Client: How does the starting design sit on its target, a bacterial flavin reductase?

The target sequence: MEQAWQDVFDRFMYGIYLITLATAQGYNGMIASWVTQCSHEPPRVALAIRKNRLSHQQILETKTFCINVLSSEKAKTIGDFKIADWKTKFDAASYTLSPGGLPVLDDCIGYLDCLLESAIDAGDHTLFIGTIISGGLKNPDKSRTLSTLDYGGVYRGVK

The starting binder, 68 residues long: GKEERIAAIKAQIKETSEFTIATREAHMKTFANDPGNTEEIALLSEQLQAGLETLVELSYLLWKVEAE

Backbone model:
């Protein structure tokens, strides 16, 4: 990888989101930052997920995902969803179910419940396009949205 | 009126959501307790997909009505 290109990418700013899933074997969640709105009519989001992640296969199989917008005060959530045993990720979490039956953290700012529209090969990631099923704010008075700036992303380069 | 139409669509979303959630629960339970019952698992998967697609349609309808 050309370091000059990486230096430019390090200046991109991303929100930090929890992507939640429901499978026949239980709930899963993963932290993702490569998330953007990609259509207004119909309302759609784009989500890039690395192909080697379990959640990648789970999205392809279940065709749904829910985007949880995290508060900057809830950075602890990142660690809670990086544990190896994916089936225990929600054991200590406080959540309700979206209209599509996916976990929505009780302390998230808001959520978007999505049905998979298409999956585009982007290389080492798949770009998933989702059409919004439901969504809304849960905690509109919470502080700022969690972002790479709030979680060690204020510097270019590795921390 | 508009408010009555919005309330009716929201009621349909709630009903469809309850069906979808119940179907997910049945799907998880059948998979856990009787994974060889591939016909029932496939039926529950189809019903789940139908519920999700209905939610997309109702959500789009609600958005259009609210924008009037």
């Amino acid at each position: 990888m050309e370091q000059a290109w990486q230096d430019v990418f390090d200046r991109f700013m991303y929100g930090i989101y929890l992507i939640t899933l429901a499978t026949a074997q239980g709930y899963n969640g993963m932290i993702a930052s490569w998330v953007t709105q990609c259509s207004h009519e119909p309302p759609r989001v784009a989500l890039a997920i690395r192909k080697n992640r379990l959640s990648h296969q789970q999205i392809l199989e279940t065709k749904t995902f829910c985007i949880n917008v995290l508060s900057s005060e809830k950075a602890k959530t990142i660690g809670d969803f990086k544990i190896a045993d994916w089936k225990t990720k929600f054991d200590a979490a406080s959540y309700t179910l979206s209209p599509g039956g996916l976990p929505v953290l009780d302390d998230c700012i808001g959520y978007l419940d999505c049905l998979l529209e298409s999956a585009i090969d982007a290389g080492d990631h798949t770009l998933f396009i989702g059409t919004i099923i439901s969504g809304g704010l849960k905690n509109p008075d919470k502080s700022r949205t969690l972002s790479t700036l709030d979680y060690g992303g204020v510097y270019r380069g590795v921390k | 009126g508009k408010e009555e139409r919005i309330a009716a669509i929201k009621a349909q979303i709630k009903e469809t959501s309850e069906f979808t959630i119940a179907t997910r629960e049945a799907h998880m339970k059948t998979f856990a307790n009787d994974p060889g019952n591939t016909e029932e698992i496939a039926l529950l998967s189809e019903q789940l997909q139908a519920g999700l697609e209905t939610l997309v349609e109702l959500s789009y309808l609600l958005w259009k009505v609210e924008a009037e």

Consultant: Two binder helices lie against the target's strands and loops. From the first, Ser17 and Arg24 form hydrogen bonds around target Pro99, Gly100 and Thr64, while His27, Met28 and Phe31 gather around target Ala24. The second reaches target Leu115, Ile133 and Glu41. All structures and outcomes here are computed predictions about the interface, not measurements.

Client: What happens with leucine in place of Ser17 and tyrosine in place of His27? The serine hydrogen-bonds to the backbone of target Pro99, and the histidine rests on target Ala24.

Consultant: The variant ranks far worse than the start, with no reliable bound pose. Leucine may crowd the Pro99 loop, but either change could be responsible.

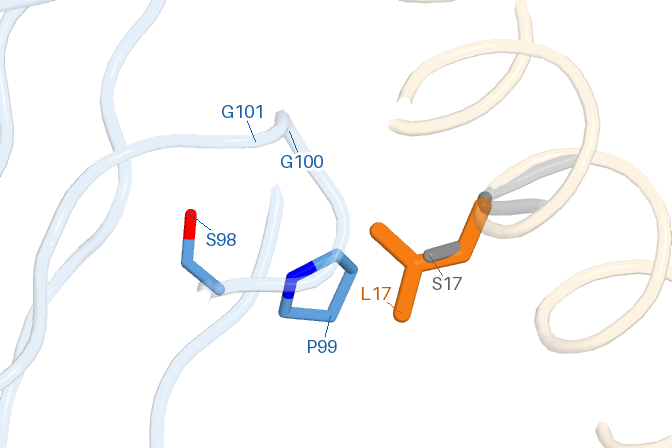
Leucine in place of Ser17, overlaid on the starting pose near target Pro99 and Gly100, with the old side chain gray, the new orange and target residues blue. Only one of the repeated predictions is pictured each time, with dashes for its possible hydrogen bonds; some don't hold up in repeat predictions, and the text doesn't count them.

Client: And methionine in place of Phe31, with alanine in place of Val56? Phe31 touches target Ala24 and Gln25; Val56 touches target Leu115 and Ile133.

Consultant: That is predicted to diminish binding. Met31 keeps only Ala24, and Ala56 only Ile133. Thinner packing at both sites probably outweighs a new contact between binder Tyr60 and target Pro42.

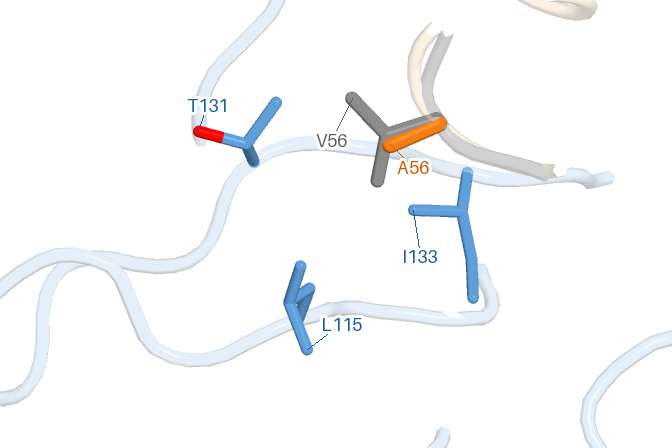
Alanine in place of Val56, beside target Leu115, Thr131 and Ile133.

Client: Binder Leu52 lies against target Thr64, Gly100 and Leu115, and Trp63 against target Glu41. What about isoleucine in place of Leu52 and arginine in place of Trp63?

Consultant: This variant ranks better and becomes the parent sequence, on which further changes are made. Arg63 forms a salt bridge with Glu41 and touches target Pro43, while Ile52 keeps Thr64 and Gly100. Pairing opposite charges plausibly helps, though neither change is isolated.

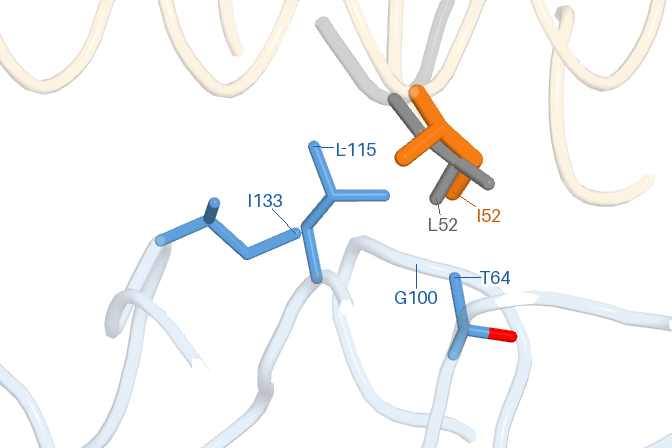
Isoleucine in place of Leu52, among target Thr64, Gly100, Leu115 and Ile133.

Client: Suppose we put leucine in place of Met28 and isoleucine in place of Phe31. Met28 now spans target Ala22, Ala24, Gly26 and Tyr27, with Phe31 alongside on target Ala24 and Gln25.

Consultant: It ranks far worse, and no dependable pose emerges. Branched side chains may follow this loop less well than a flexible methionine and a flat ring.

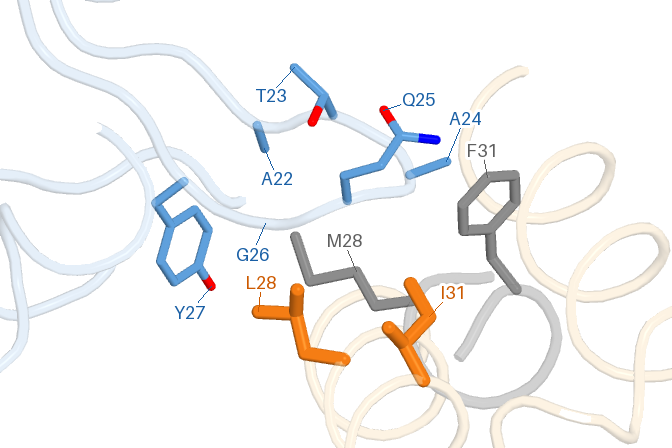
Leucine in place of Met28 and isoleucine in place of Phe31, along target Ala22 through Tyr27.

Client: What of phenylalanine in place of both Ser17, the partner of target Pro99, and Tyr60, which now only grazes target Glu41?

Consultant: The pair is predicted to diminish binding sharply, leaving the binder's placement uncertain. Tyr60 has little contact to lose, so I suspect the bulky ring at 17.

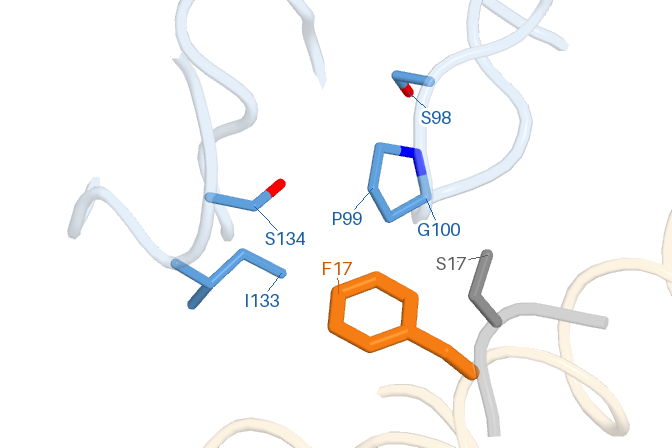
Phenylalanine in place of Ser17, near target Ser98, Pro99 and Gly100.

Client: How about glutamine in place of Ser17 and tryptophan in place of His27, at their contacts with target Pro99 and Ala24 respectively?

Consultant: The variant ranks far worse and lacks a trustworthy pose. Glutamine can hydrogen-bond, so polarity alone seems insufficient at 17, unless the larger ring at 27 is the trouble.

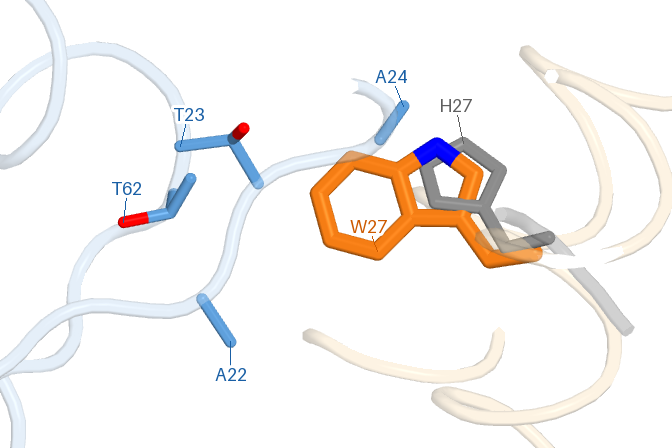
Tryptophan in place of His27, near target Ala22, Thr23, Ala24 and Thr62.

Client: Binder Gln49 just brushes target Lys63, and Leu55 brushes target Pro99 and Gly100. What do glutamate in place of Gln49 and arginine in place of Leu55 do?

Consultant: They are predicted to diminish binding greatly, with no convincing pose. Glutamate might be expected to suit a lysine, so a long, charged side chain beside the uncharged Pro99 loop is the likelier problem.

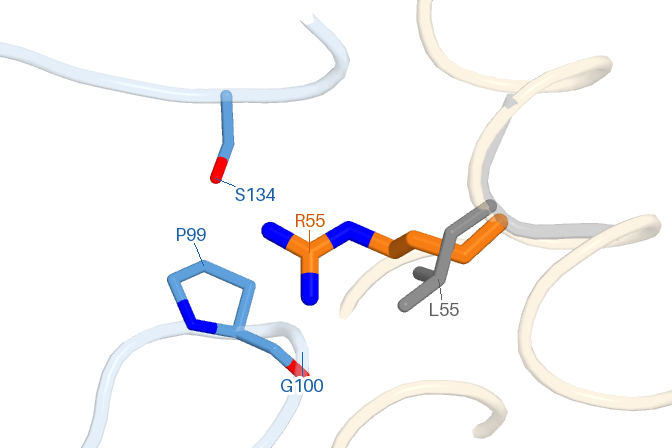
Arginine in place of Leu55, overlaid on the parent pose near target Pro99, Gly100 and Ser134.

Client: Consider methionine in place of Arg24 and arginine in place of His27. Arg24 hydrogen-bonds to target Thr64 and the Gly100 backbone and lies against target Ala22 and Gly101; His27 touches target Ala24.

Consultant: That ranks far worse, without a well-defined complex. Methionine cannot supply arginine's hydrogen bonds, and an arginine one helical turn away apparently does not compensate.

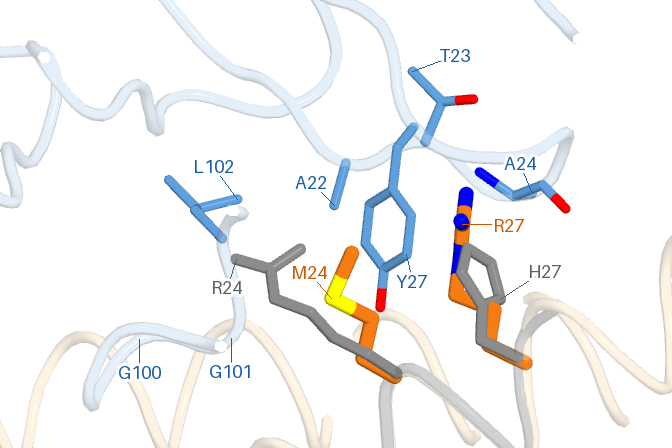
Methionine in place of Arg24 and arginine in place of His27, overlaid on the parent pose near target Ala22, Ala24 and Gly100.

Client: What about proline in place of Ser17, at target Pro99, and alanine in place of Ile52, at target Thr64 and Gly100?

Consultant: The variant ranks about level, so the parent sequence stays. Pro17 touches Pro99 without the hydrogen bond, and Ala52 touches target Leu115. Binder Ser59 loses target Ile133, but binder Leu55 picks it up, and Arg24 gains a bond to the target's Gly101 backbone. These shifts may cancel out; the serine's hydrogen bond seems dispensable here.

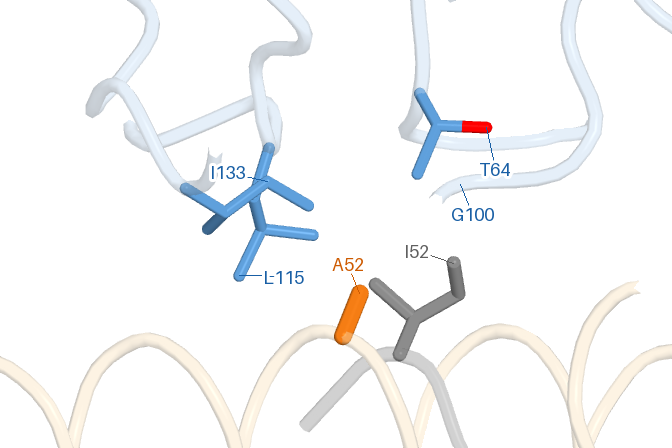
Alanine in place of Ile52, near target Thr64, Gly100, Leu115 and Ile133.

Client: And valine in place of Ile21, which rests on target Leu97, with asparagine in place of Arg63, the partner of target Glu41 and Pro43?

Consultant: The prediction is diminished binding. Val21 only skims Leu97 and its neighbours, and Asn63 makes no lasting contact. Both probably lack reach, and asparagine has no charge to offer Glu41.

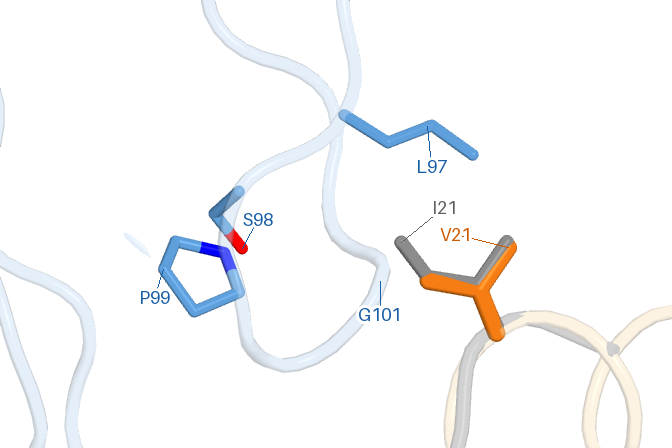
Valine in place of Ile21, near target Leu97, Ser98, Pro99 and Gly101.

Client: Take methionine in place of Gln49 and tyrosine in place of Val56. The glutamine hardly meets target Lys63, while the valine sits on target Leu115 and Ile133.

Consultant: Together they are predicted to boost binding, and both enter the parent sequence. Met49 settles against Lys63, perhaps along its hydrocarbon stem. Tyr56 keeps the valine's partners and adds target Thr131. Broader packing is the likely reason, though the credit cannot be divided.

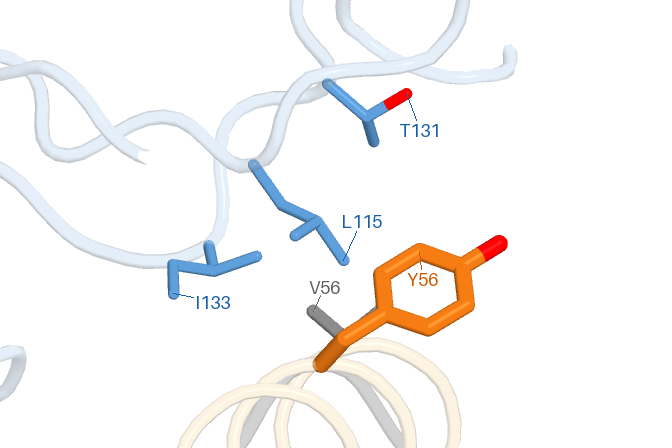
Tyrosine in place of Val56, beside target Leu115, Thr131 and Ile133.

Client: What about lysine in place of Arg24 and histidine in place of Arg63? The first arginine hydrogen-bonds to target Thr64 and Gly100, and the second pairs with target Glu41.

Consultant: This ranks far worse. Lys24 still touches target Ala22 and Gly101 but makes neither hydrogen bond, and His63 scarcely reaches Glu41. Positive charge alone seems unable to replace arginine's forked tip at 24, though the lost salt bridge may matter too.

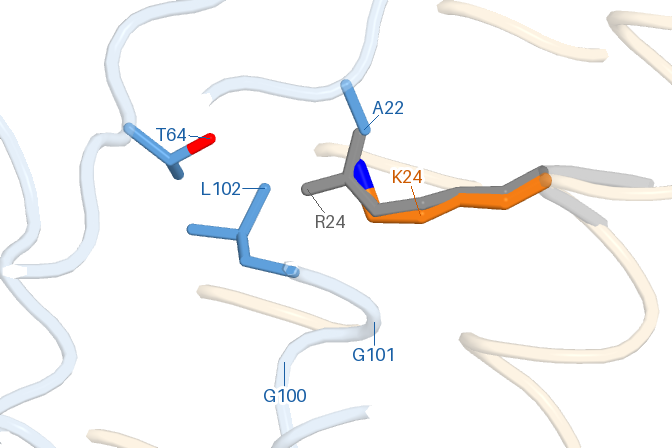
Lysine in place of Arg24, near target Ala22, Thr64, Gly100 and Gly101.

Client: How do tryptophan in place of Ser17 and threonine in place of Arg24 fare? Both old residues hydrogen-bond to the backbone of the target's Pro99–Gly100 loop.

Consultant: They are predicted to diminish binding steeply, and the binder finds no credible placement. Tryptophan is probably too large for its spot, and threonine too short to span the gap.

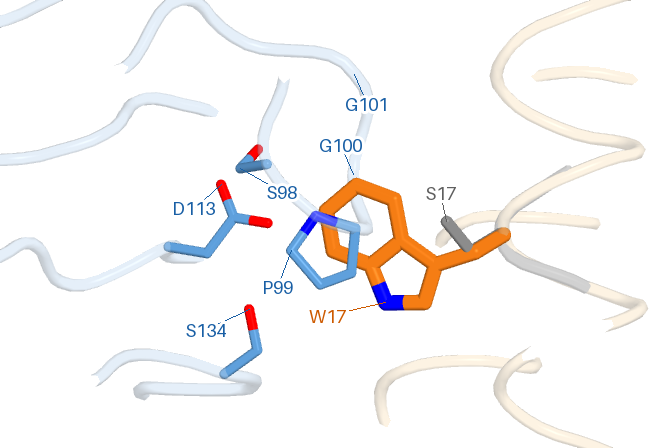
Tryptophan in place of Ser17, overlaid on the parent pose near target Ser98 through Gly101.

Client: Phe31 lies on target Ala24 and Gln25, and Leu55 lightly touches target Pro99, Gly100 and Ile133. What about tyrosine in place of Phe31 and lysine in place of Leu55?

Consultant: The variant ranks far worse, its pose unresolved. As with arginine earlier, a charge at 55 may suit these largely nonpolar surroundings poorly, although the added hydroxyl at 31 could contribute.

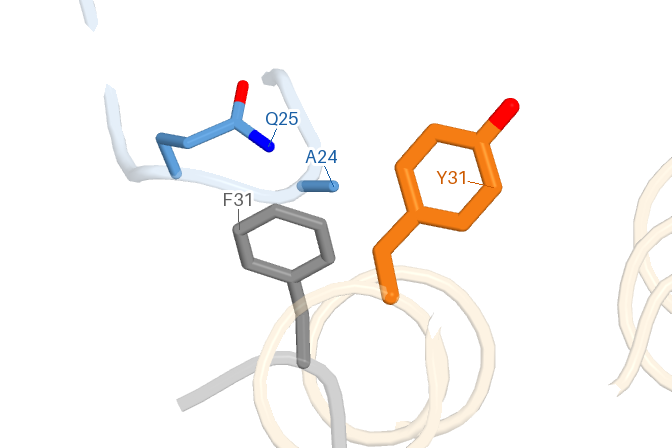
Tyrosine in place of Phe31, beside target Ala24 and Gln25.

Client: And valine in place of both Ser17, at target Pro99, and Ile52, which now touches target Thr64, Gly100 and Leu115?

Consultant: It ranks worse. Val17 touches Pro99 without a hydrogen bond, Val52 keeps only Thr64, and binder Tyr56 slips off Leu115. Looser packing may be responsible, but the variant with proline and alanine here held level, so size alone does not explain it.

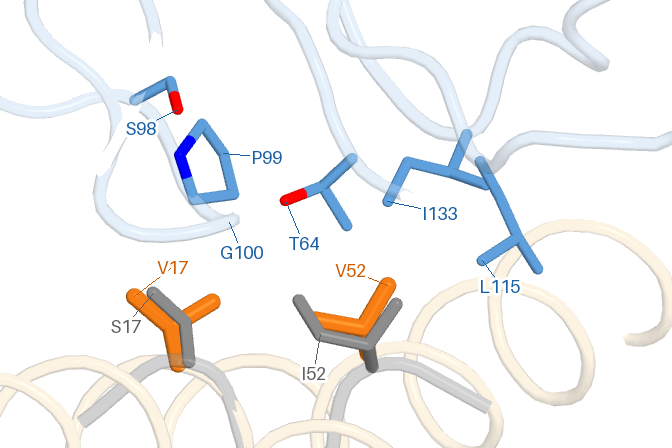
Valine in place of Ser17 and Ile52, near target Thr64, Pro99, Gly100 and Leu115.

Client: What happens with phenylalanine in place of both Ile52, on target Thr64, Gly100 and Leu115, and Tyr56, on target Leu115, Thr131 and Ile133?

Consultant: Binding is predicted to diminish greatly. Phe52 adds target Leu102 and Ile133, yet Phe56 loses Leu115, binder Arg24 trades its Thr64 bond for one to the target's Gly101 backbone, and Met28 loses target Ala22 and Thr23. The ring at 52 may gain contacts by disturbing its neighbours, though the missing hydroxyl at 56 could also count.

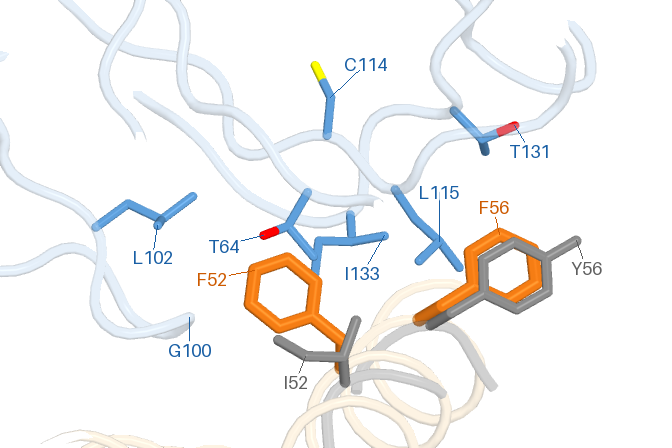
Phenylalanine in place of Ile52 and Tyr56, among target Thr64, Leu102, Leu115, Thr131 and Ile133.

Client: What about asparagine in place of Arg24, which bonds to target Thr64 and Gly100, and methionine in place of His27, on target Ala24?

Consultant: That ranks far worse. Met27 keeps the Ala24 contact, but Asn24 makes neither hydrogen bond and only grazes target Ala22 and Gly101. The shortened reach at 24 is the probable cause.

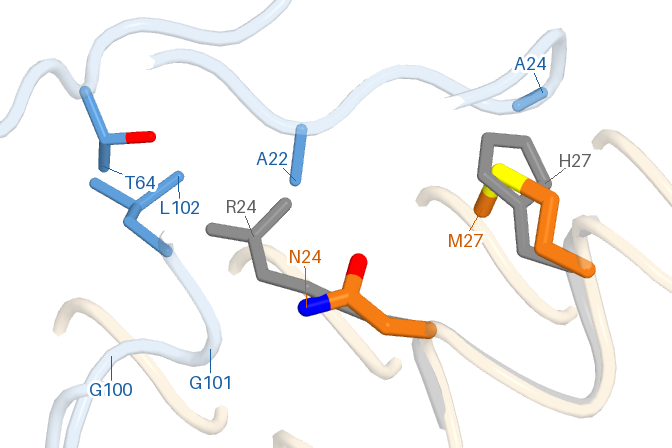
Asparagine in place of Arg24 and methionine in place of His27, near target Ala22, Ala24, Thr64 and Gly100.

Client: Which design comes out on top?

Consultant: The one carrying Met49, Ile52, Tyr56 and Arg63, all in the second helix. It ranks far better than the start, with a confidently predicted interface.

Its sequence: GKEERIAAIKAQIKETSEFTIATREAHMKTFANDPGNTEEIALLSEQLMAGIETLYELSYLLRKVEAE

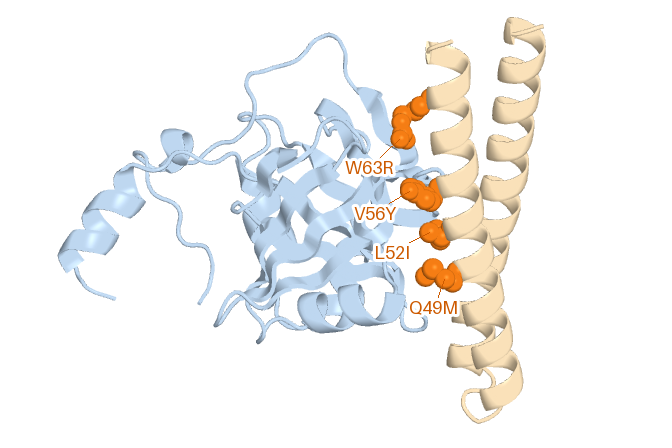
The final complex, with the target pale blue, the binder pale orange and side chains that differ from the start as orange spheres.

Client: So what does this target want from a binder?

Consultant: Every variant pairs two changes, so each preference is an inference. On the first helix, the predictions favor a compact residue at 17 against target Pro99, isoleucine at 21 on target Leu97, and arginine at 24 reaching target Thr64 and Gly100. They also favor keeping His27, Met28 and Phe31 around the target's Ala24 loop.

On the second helix, they favor methionine at 49 along target Lys63, a medium aliphatic residue such as isoleucine at 52, tyrosine at 56 across target Leu115, Thr131 and Ile133, and arginine at 63 facing target Glu41. They argue against bulk at 17 or 52, positive charge at 55, and giving up the arginine at either 24 or 63.